# An antibody Fv against a Marinovum algicola nuclease

The surface this antibody covered on the Marinovum algicola nuclease combined an arginine-rich helix with a neighboring helix end and loop bearing lysine and tyrosine. All structures and binding outcomes here were computed, and none came from an assay.

Target: MNARKTILMTALTLCAGLPVAAAETLRGEIWAYVHPDDGYAEALDSVRVADQRVRLANIDNVQMSDRDARRALRAIDNSIGGKPAVCRITHIDGKGRLNGTCKIGQWDVGDILVKAGYAFHR

Starting Fv: VH: QVQLVQSGAEVKKPGASVKVSCKASGYTFTDYYIHWVRQAPGQGLEWIGEFDPDDSDTNYNEKFKSKATMTVDTSTNTAYMELSSLRSEDTAVYYCASQPQNSIFNPLDYWGQGTLVTVSS VL: DIQMTQSPSSLSASVGDRVTITCSASSSAGFLYWYQQKPGKAPKLLIYDTSSLESGVPSRFSGSGSGTDYTFTISSLQPEDIATYYCQQSRAFKFTFGQGTKVEIK

Here is the predicted structure of the unmutated complex.
Amino acid sequence: MNARKTILMTALTLCAGLPVAAAETLRGEIWAYVHPDDGYAEALDSVRVADQRVRLANIDNVQMSDRDARRALRAIDNSIGGKPAVCRITHIDGKGRLNGTCKIGQWDVGDILVKAGYAFHR
Amino acid sequence: QVQLVQSGAEVKKPGASVKVSCKASGYTFTDYYIHWVRQAPGQGLEWIGEFDPDDSDTNYNEKFKSKATMTVDTSTNTAYMELSSLRSEDTAVYYCASQPQNSIFNPLDYWGQGTLVTVSS
Amino acid sequence: DIQMTQSPSSLSASVGDRVTITCSASSSAGFLYWYQQKPGKAPKLLIYDTSSLESGVPSRFSGSGSGTDYTFTISSLQPEDIATYYCQQSRAFKFTFGQGTKVEIK
Repeated sequence: MNARKTILMTALTLCAGLPVAAAETLRGEIWAYVHPDDGYAEALDSVRVADQRVRLANIDNVQMSDRDARRALRAIDNSIGGKPAVCRITHIDGKGRLNGTCKIGQWDVGDILVKAGYAFHR
Repeated sequence: QVQLVQSGAEVKKPGASVKVSCKASGYTFTDYYIHWVRQAPGQGLEWIGEFDPDDSDTNYNEKFKSKATMTVDTSTNTAYMELSSLRSEDTAVYYCASQPQNSIFNPLDYWGQGTLVTVSS
Repeated sequence: DIQMTQSPSSLSASVGDRVTITCSASSSAGFLYWYQQKPGKAPKLLIYDTSSLESGVPSRFSGSGSGTDYTFTISSLQPEDIATYYCQQSRAFKFTFGQGTKVEIK
């Protein structure tokens, strides 16, 4: 058994120009991603699991005012916040962000966001 | 027990305004969106908009943006909708409905009894 | 905005009949709900998220569908089911109802 963070830190180092060597699993309570350096609309493609941002690889952002994006992030937190989630990390992008897909039980989180109108399927 | 109780029927002349009230009880008022929906006689349901009593944010159907103004009074747990510049086409039953904010899956759970607004010359 | 078109606009059926109502969306719908409205009353939720029955709703009611095409079924029509039925979708803070289907007993 190895630590998820250790594998991810190694993959991040390798992805300073290199692809992720293997898929990794991240487990924890899921929350809406909010960070002072990111606008609300920019945050909608991501969630926070195990204190890490996971960009949802199966979706793209919609155009949304900051007010509507704030409402969407609150709705995500109210709906799914604190639930146990499993994320499969597929790669690290050019901004150093973890990318993958996340599930709550059988429900894909990206699919939920698309159905709500907060995202498009990629 | 959740209740939404609306004000009584109104008869207005064209050009007038009307303000419909919706008093909520049996739940924490700021935990639910308040929606307004209209139904013209013999017709279907039409969404007017929603009000978030937690932060006073509004979201109007574009069709009604210049017709309807939604407000609340959190001290009395009462939502209001004012319709301006009334025309005969505005004759309808107007419903308030509440939607819990704790899930994006939530329907319009609770409905008021409806308020008939009749606009006639 | 997504338009929801119900079919048929009205129907008459006998007690015990299977009744089917469809809702077609102009583009992929969001969360999909079914409401029952009896004359002079406010609408009442029957089905949320396409197929999930609201608490206390009889099992003769069911829903299915995805994307643009949704179906509501009463497996065995009862006299108390006389009503108008509406589909409703919500997506991107927009709420759209179908025009309704009036169900009557022959």

Numbering is sequential along each chain. Binder residues are marked VH or VL, and all others belong to the target. Each variant was built on, and compared with, the best design so far, called the current lead.

## The polar rim

The first variant put glutamine in place of VH Asp57, which formed salt bridges with Arg67 and Arg70, and leucine in place of VH Asn102, which grazed Asn78 and Ser79. Predicted binding deteriorated sharply, and no reliable pose emerged. Losing an acid beside arginines may have hurt, but the replacements were not separated.

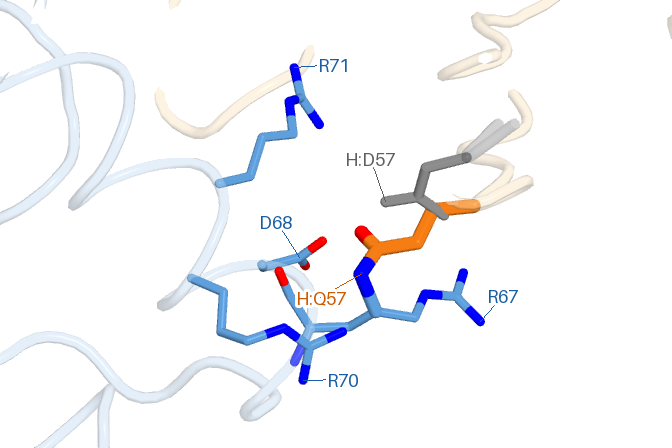
Glutamine in place of VH Asp57 near Arg67 and Arg70, with the old side chain gray, the new one orange and target residues blue. Throughout, dashed lines are the polar contacts of just the one model drawn; the description keeps to bonds found in a majority of the models.

Next came asparagine in place of VL Gly30, which barely reached Lys115. Modelled affinity diminished greatly, and the pose became uncertain. This position may need glycine's small size or backbone freedom.

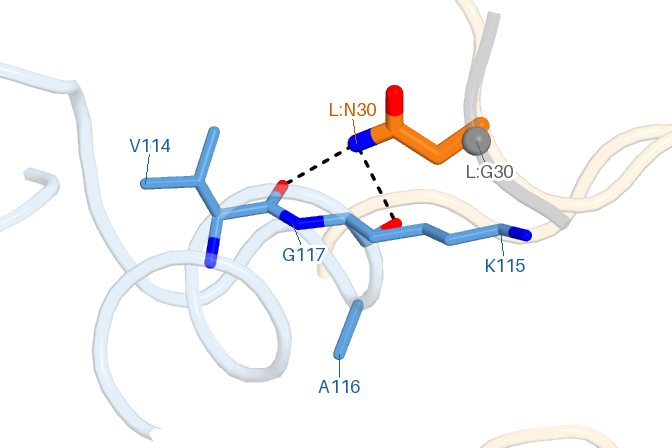
Asparagine in place of VL Gly30, with target residues Val114 to Gly117.

Glutamate in place of the salt-bridging VH Asp57 was paired with aspartate in place of VH Ser103, which brushed Ser79. The result was a predicted decline in binding, with no dependable pose. Glutamate kept the charge, so its extra length or the new neighboring acid in CDR-H3 could have been responsible.

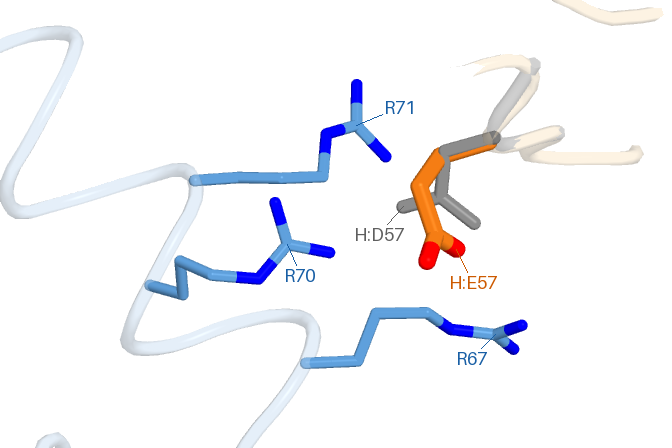
Glutamate in place of VH Asp57, overlaid on the earlier pose, with Arg67, Arg70 and Arg71.

Another variant had aspartate in place of VH Asn102 and threonine in place of VH Ser103, both at the fringe of Ser79. These seemed to hurt modelled binding, and placement was unreliable. The faint original contacts offered no explanation.

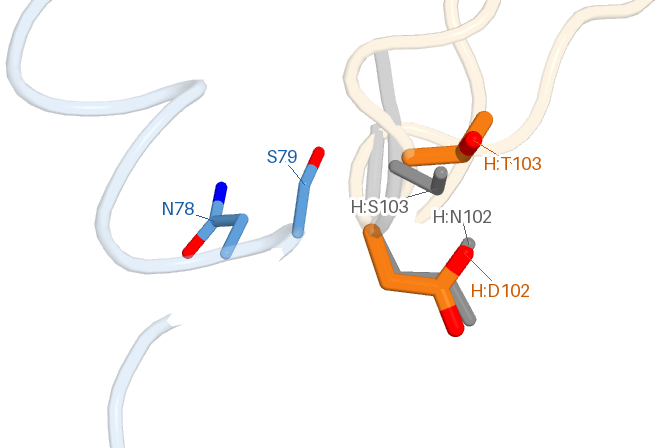
Aspartate in place of VH Asn102 and threonine in place of VH Ser103, with Asn78 and Ser79.

## Around target Ala116 and Tyr118

Tyrosine was tried in place of VL Ser90, which scarcely touched Lys115. Predicted binding improved, and this variant became the current lead. The tyrosine hydrogen-bonded to Tyr118, while VH Asp57 gained a salt bridge with Arg71. The long ring probably carried its hydroxyl across a gap that serine could not span.

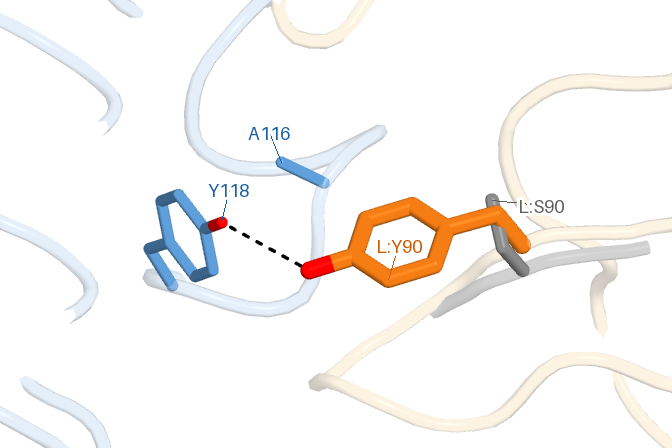
Tyrosine in place of VL Ser90, with Ala116 and Tyr118.

Leucine then went in place of VL Phe31, which rested against Lys115 and Ala116, with asparagine in place of VL Tyr90, the partner of Tyr118. Computed affinity fell far below that of the current lead, leaving no trustworthy pose. Removing both rings may have left this patch poorly covered.

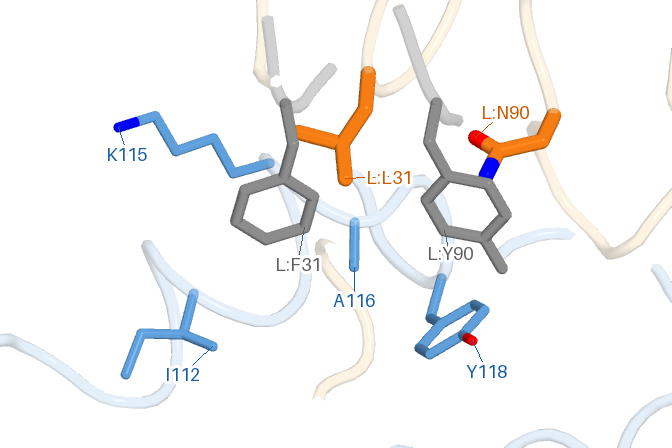
Leucine in place of VL Phe31 and asparagine in place of VL Tyr90, with Lys115, Ala116 and Tyr118.

VH Ile104 lay against Ala75 and Ile112, its backbone hydrogen-bonded to Ser79, while VL Phe93 nestled among Asp68, Arg71, Ala72 and Tyr118. Introducing arginine in place of the former and glycine in place of the latter brought a steep predicted decline. No clear pose remained, plausibly because a charge entered a nonpolar site while a broad packing surface vanished.

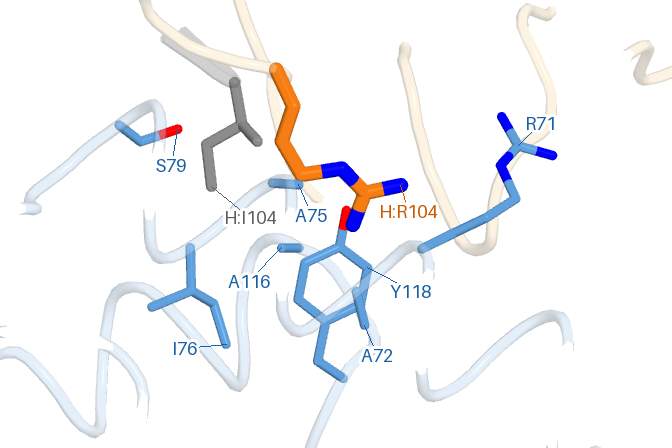
Arginine in place of VH Ile104, overlaid on the earlier pose, with Ala75, Ser79 and Tyr118.

The same packing positions next received tyrosine in place of VH Ile104 and tryptophan in place of VL Phe93. This pair appeared to weaken computed binding. Tryptophan kept phenylalanine's partners, but tyrosine only skimmed Ser79, suggesting that its ring fitted poorly where the branched isoleucine had sat.

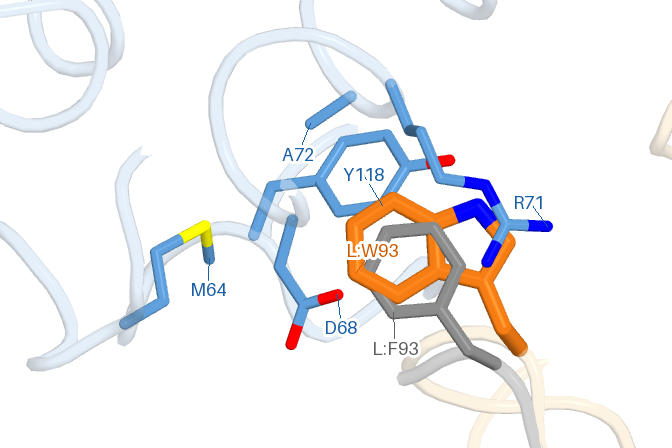
Tryptophan in place of VL Phe93, with Asp68, Arg71, Ala72 and Tyr118.

Proline in place of VH Ile104, the contact for Ala75, Ser79 and Ile112, was combined with asparagine in place of VL Gly30, near Lys115. Predicted binding deteriorated severely, without a credible pose. Proline cannot donate a backbone hydrogen bond, but the asparagine had already been damaging alone, so proline's share was unknown.

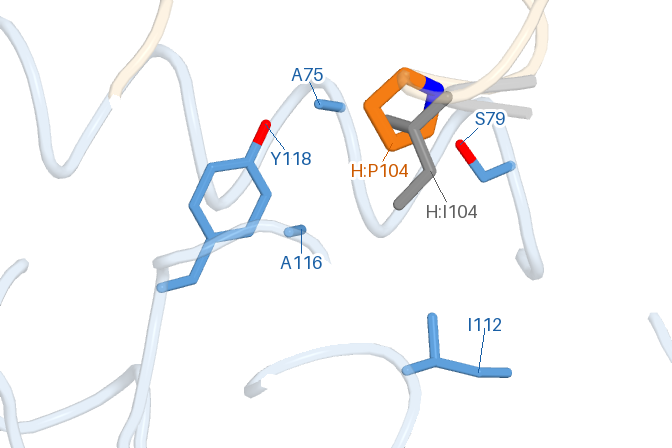
Proline in place of VH Ile104, overlaid on the earlier pose, with Ala75, Ser79 and Ile112.

## The CDR-H3 edge and the VL loops

Glycine in place of VH Ser103, which grazed Asn78 and Ser79, came with aspartate in place of VL Gly30, beside Lys115. Expected affinity dropped greatly, and the pose was unresolved. The nearby lysine did not rescue the acid, consistent with VL position 30 having little tolerance for a side chain.

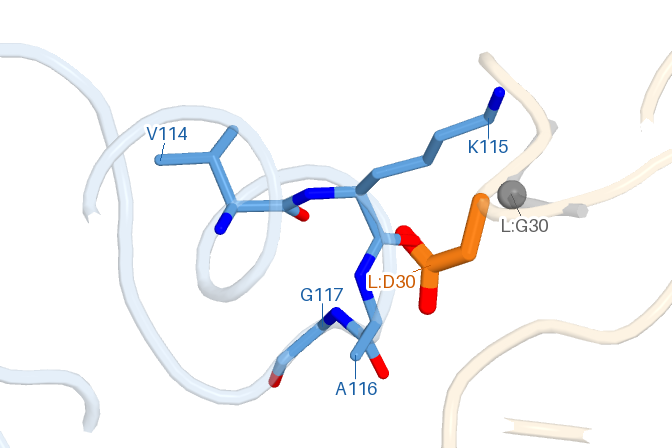
Aspartate in place of VL Gly30, overlaid on the earlier pose, with Val114 to Gly117.

Aspartate in place of the lightly engaged VH Ser103 returned, now with alanine in place of VL Tyr90, which bonded to Tyr118. What followed was a large decline in modelled binding and no settled pose. Alanine could not supply that hydrogen bond, though the aspartate may also have contributed.

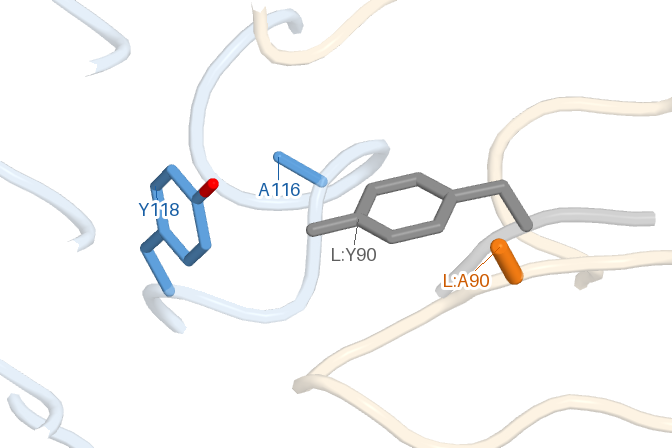
Alanine in place of VL Tyr90, with Ala116 and Tyr118.

Arginine was placed at VH Ser103, on the edge of Asn78 and Ser79, and methionine in place of VL Phe93, which spanned Asp68 to Tyr118. Together they seemed to hurt predicted binding. Arginine hardly touched Ser79, and methionine kept most of the packing and added a backbone hydrogen bond to Tyr118, but lost Asp68. Contacts appeared at Asn78 and Lys83, while VH Asn59 left Arg71 and VH Phe105 left Trp107. The lost packing perhaps outweighed the gains.

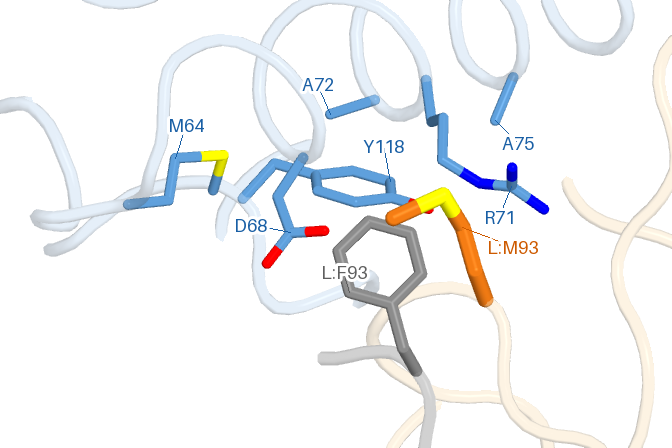
Methionine in place of VL Phe93, with Asp68, Arg71, Ala72 and Tyr118.

## CDR-L3 and the supporting loops

Proline was tried in place of VL Arg91, which hydrogen-bonded to the Val114 backbone and lay on Gly117. Computed binding deteriorated greatly, and no pose was convincing. Besides removing that bond, proline may have distorted the loop carrying VL Tyr90 and VL Phe93.

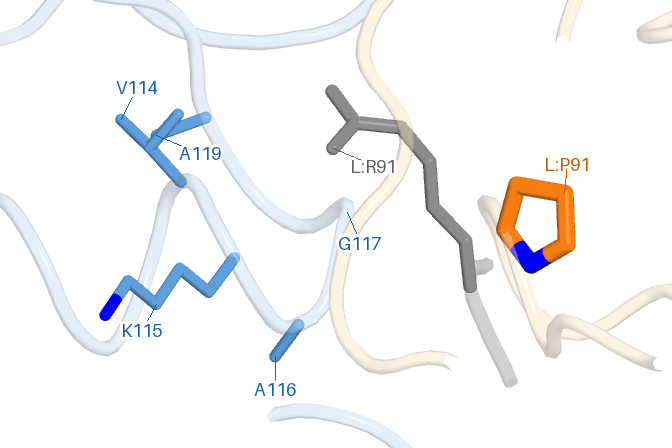
Proline in place of VL Arg91, with Val114 and Gly117.

Glutamate in place of VH Thr58, whose backbone bonded to Arg67, accompanied leucine in place of VL Ala92, which touched Gly117 and shared a backbone hydrogen bond with Ala116. Predicted affinity improved, and both were carried into the current lead. Those contacts survived, leucine reached Tyr118, and the glutamate's backbone also engaged Arg71, although VL Arg91 lost its bond to Val114. Either added nonpolar packing or an acid near the arginines could have helped.

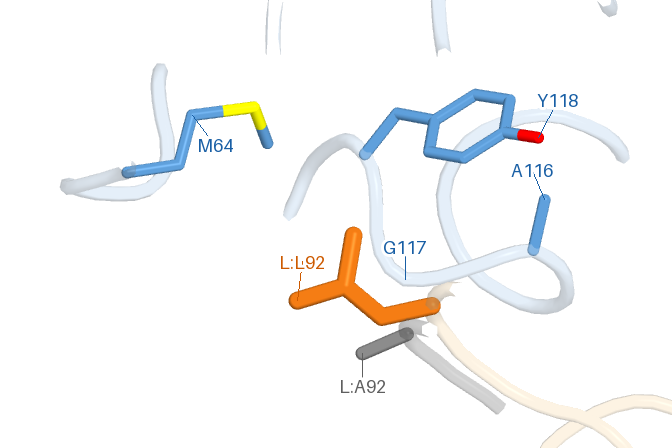
Leucine in place of VL Ala92, with Ala116, Gly117 and Tyr118.

Histidine went in place of VH Tyr32 and tyrosine in place of VL Phe95, neither of which had steady target contact. The pair gave an improvement in modelled binding and joined the current lead. Neither new residue held a contact either, but VL Tyr90 now leaned on Ala116 and VH Asp57 lost its salt bridge with Arg67. The contacts did not clearly explain the gain, which may have been indirect.

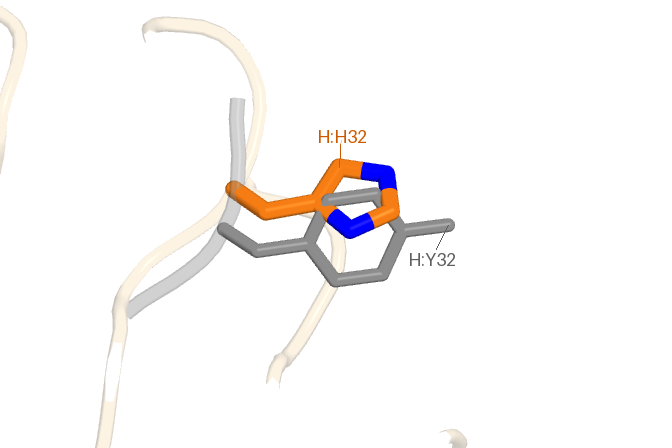
Histidine in place of VH Tyr32, with no target residue close enough to draw.

Isoleucine in place of VL Phe31, which covered Lys115 and Ala116, was joined by valine in place of VL Tyr90, which engaged Ala116 and Tyr118. These seemed to hurt predicted binding badly. Isoleucine kept its partners, but valine made no lasting contact and the pose shifted. VH gained contacts with Arg67 and Arg71 while losing others at Arg71, Arg74 and Asn78. Losing the tyrosine's reach was a likely cause, though it was not isolated.

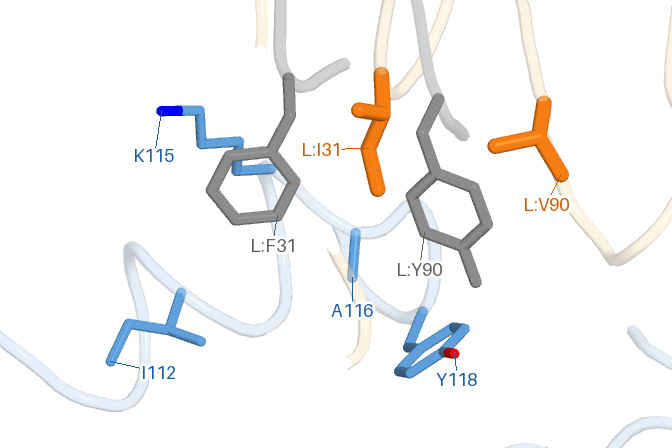
Isoleucine in place of VL Phe31 and valine in place of VL Tyr90, with Lys115, Ala116 and Tyr118.

## The resulting interface

The best design carried VH His32 and Glu58 with VL Tyr90, Leu92 and Tyr95. It had a confidently modelled interface and was predicted to bind far better than the start.

Final Fv: VH: QVQLVQSGAEVKKPGASVKVSCKASGYTFTDHYIHWVRQAPGQGLEWIGEFDPDDSDENYNEKFKSKATMTVDTSTNTAYMELSSLRSEDTAVYYCASQPQNSIFNPLDYWGQGTLVTVSS VL: DIQMTQSPSSLSASVGDRVTITCSASSSAGFLYWYQQKPGKAPKLLIYDTSSLESGVPSRFSGSGSGTDYTFTISSLQPEDIATYYCQQYRLFKYTFGQGTKVEIK

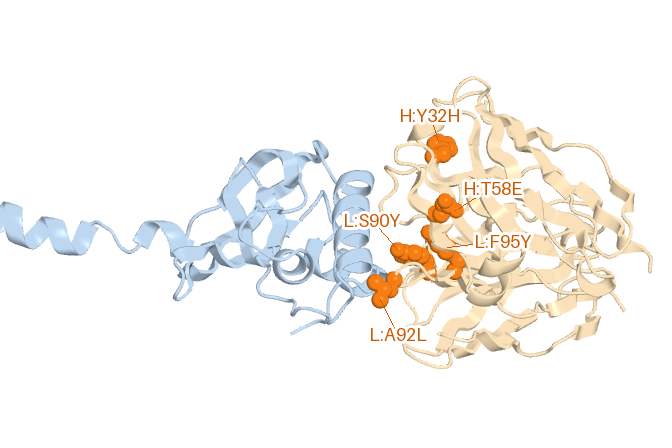
The final complex, with the target pale blue, the binder pale orange and side chains differing from the start as orange spheres.

The predictions favored acids facing the target's positive charges: VH Asp52, Asp54 and Asp55 at Arg74, VH Asp57 at Arg71, and VL Asp49 at Lys115. VH Tyr33 and Gln101 supplied hydrogen bonds to Asn78, while VH Ile104 packed against Ile80, Lys83 and Ile112, and VH Phe105 against Trp107.

Around Lys115 to Tyr118, they favored close-fitting aromatic and nonpolar side chains: VL Phe31, Leu92, Phe93 and especially Tyr90, the only gain traced to a single replacement. They argued against adding a side chain at VL Gly30 or putting proline at VL Arg91. On evidence from paired replacements only, they also discouraged shrinking VL Tyr90 or exchanging VH Asp57, Asn102, Ser103 or Ile104, or VL Phe31 or Phe93.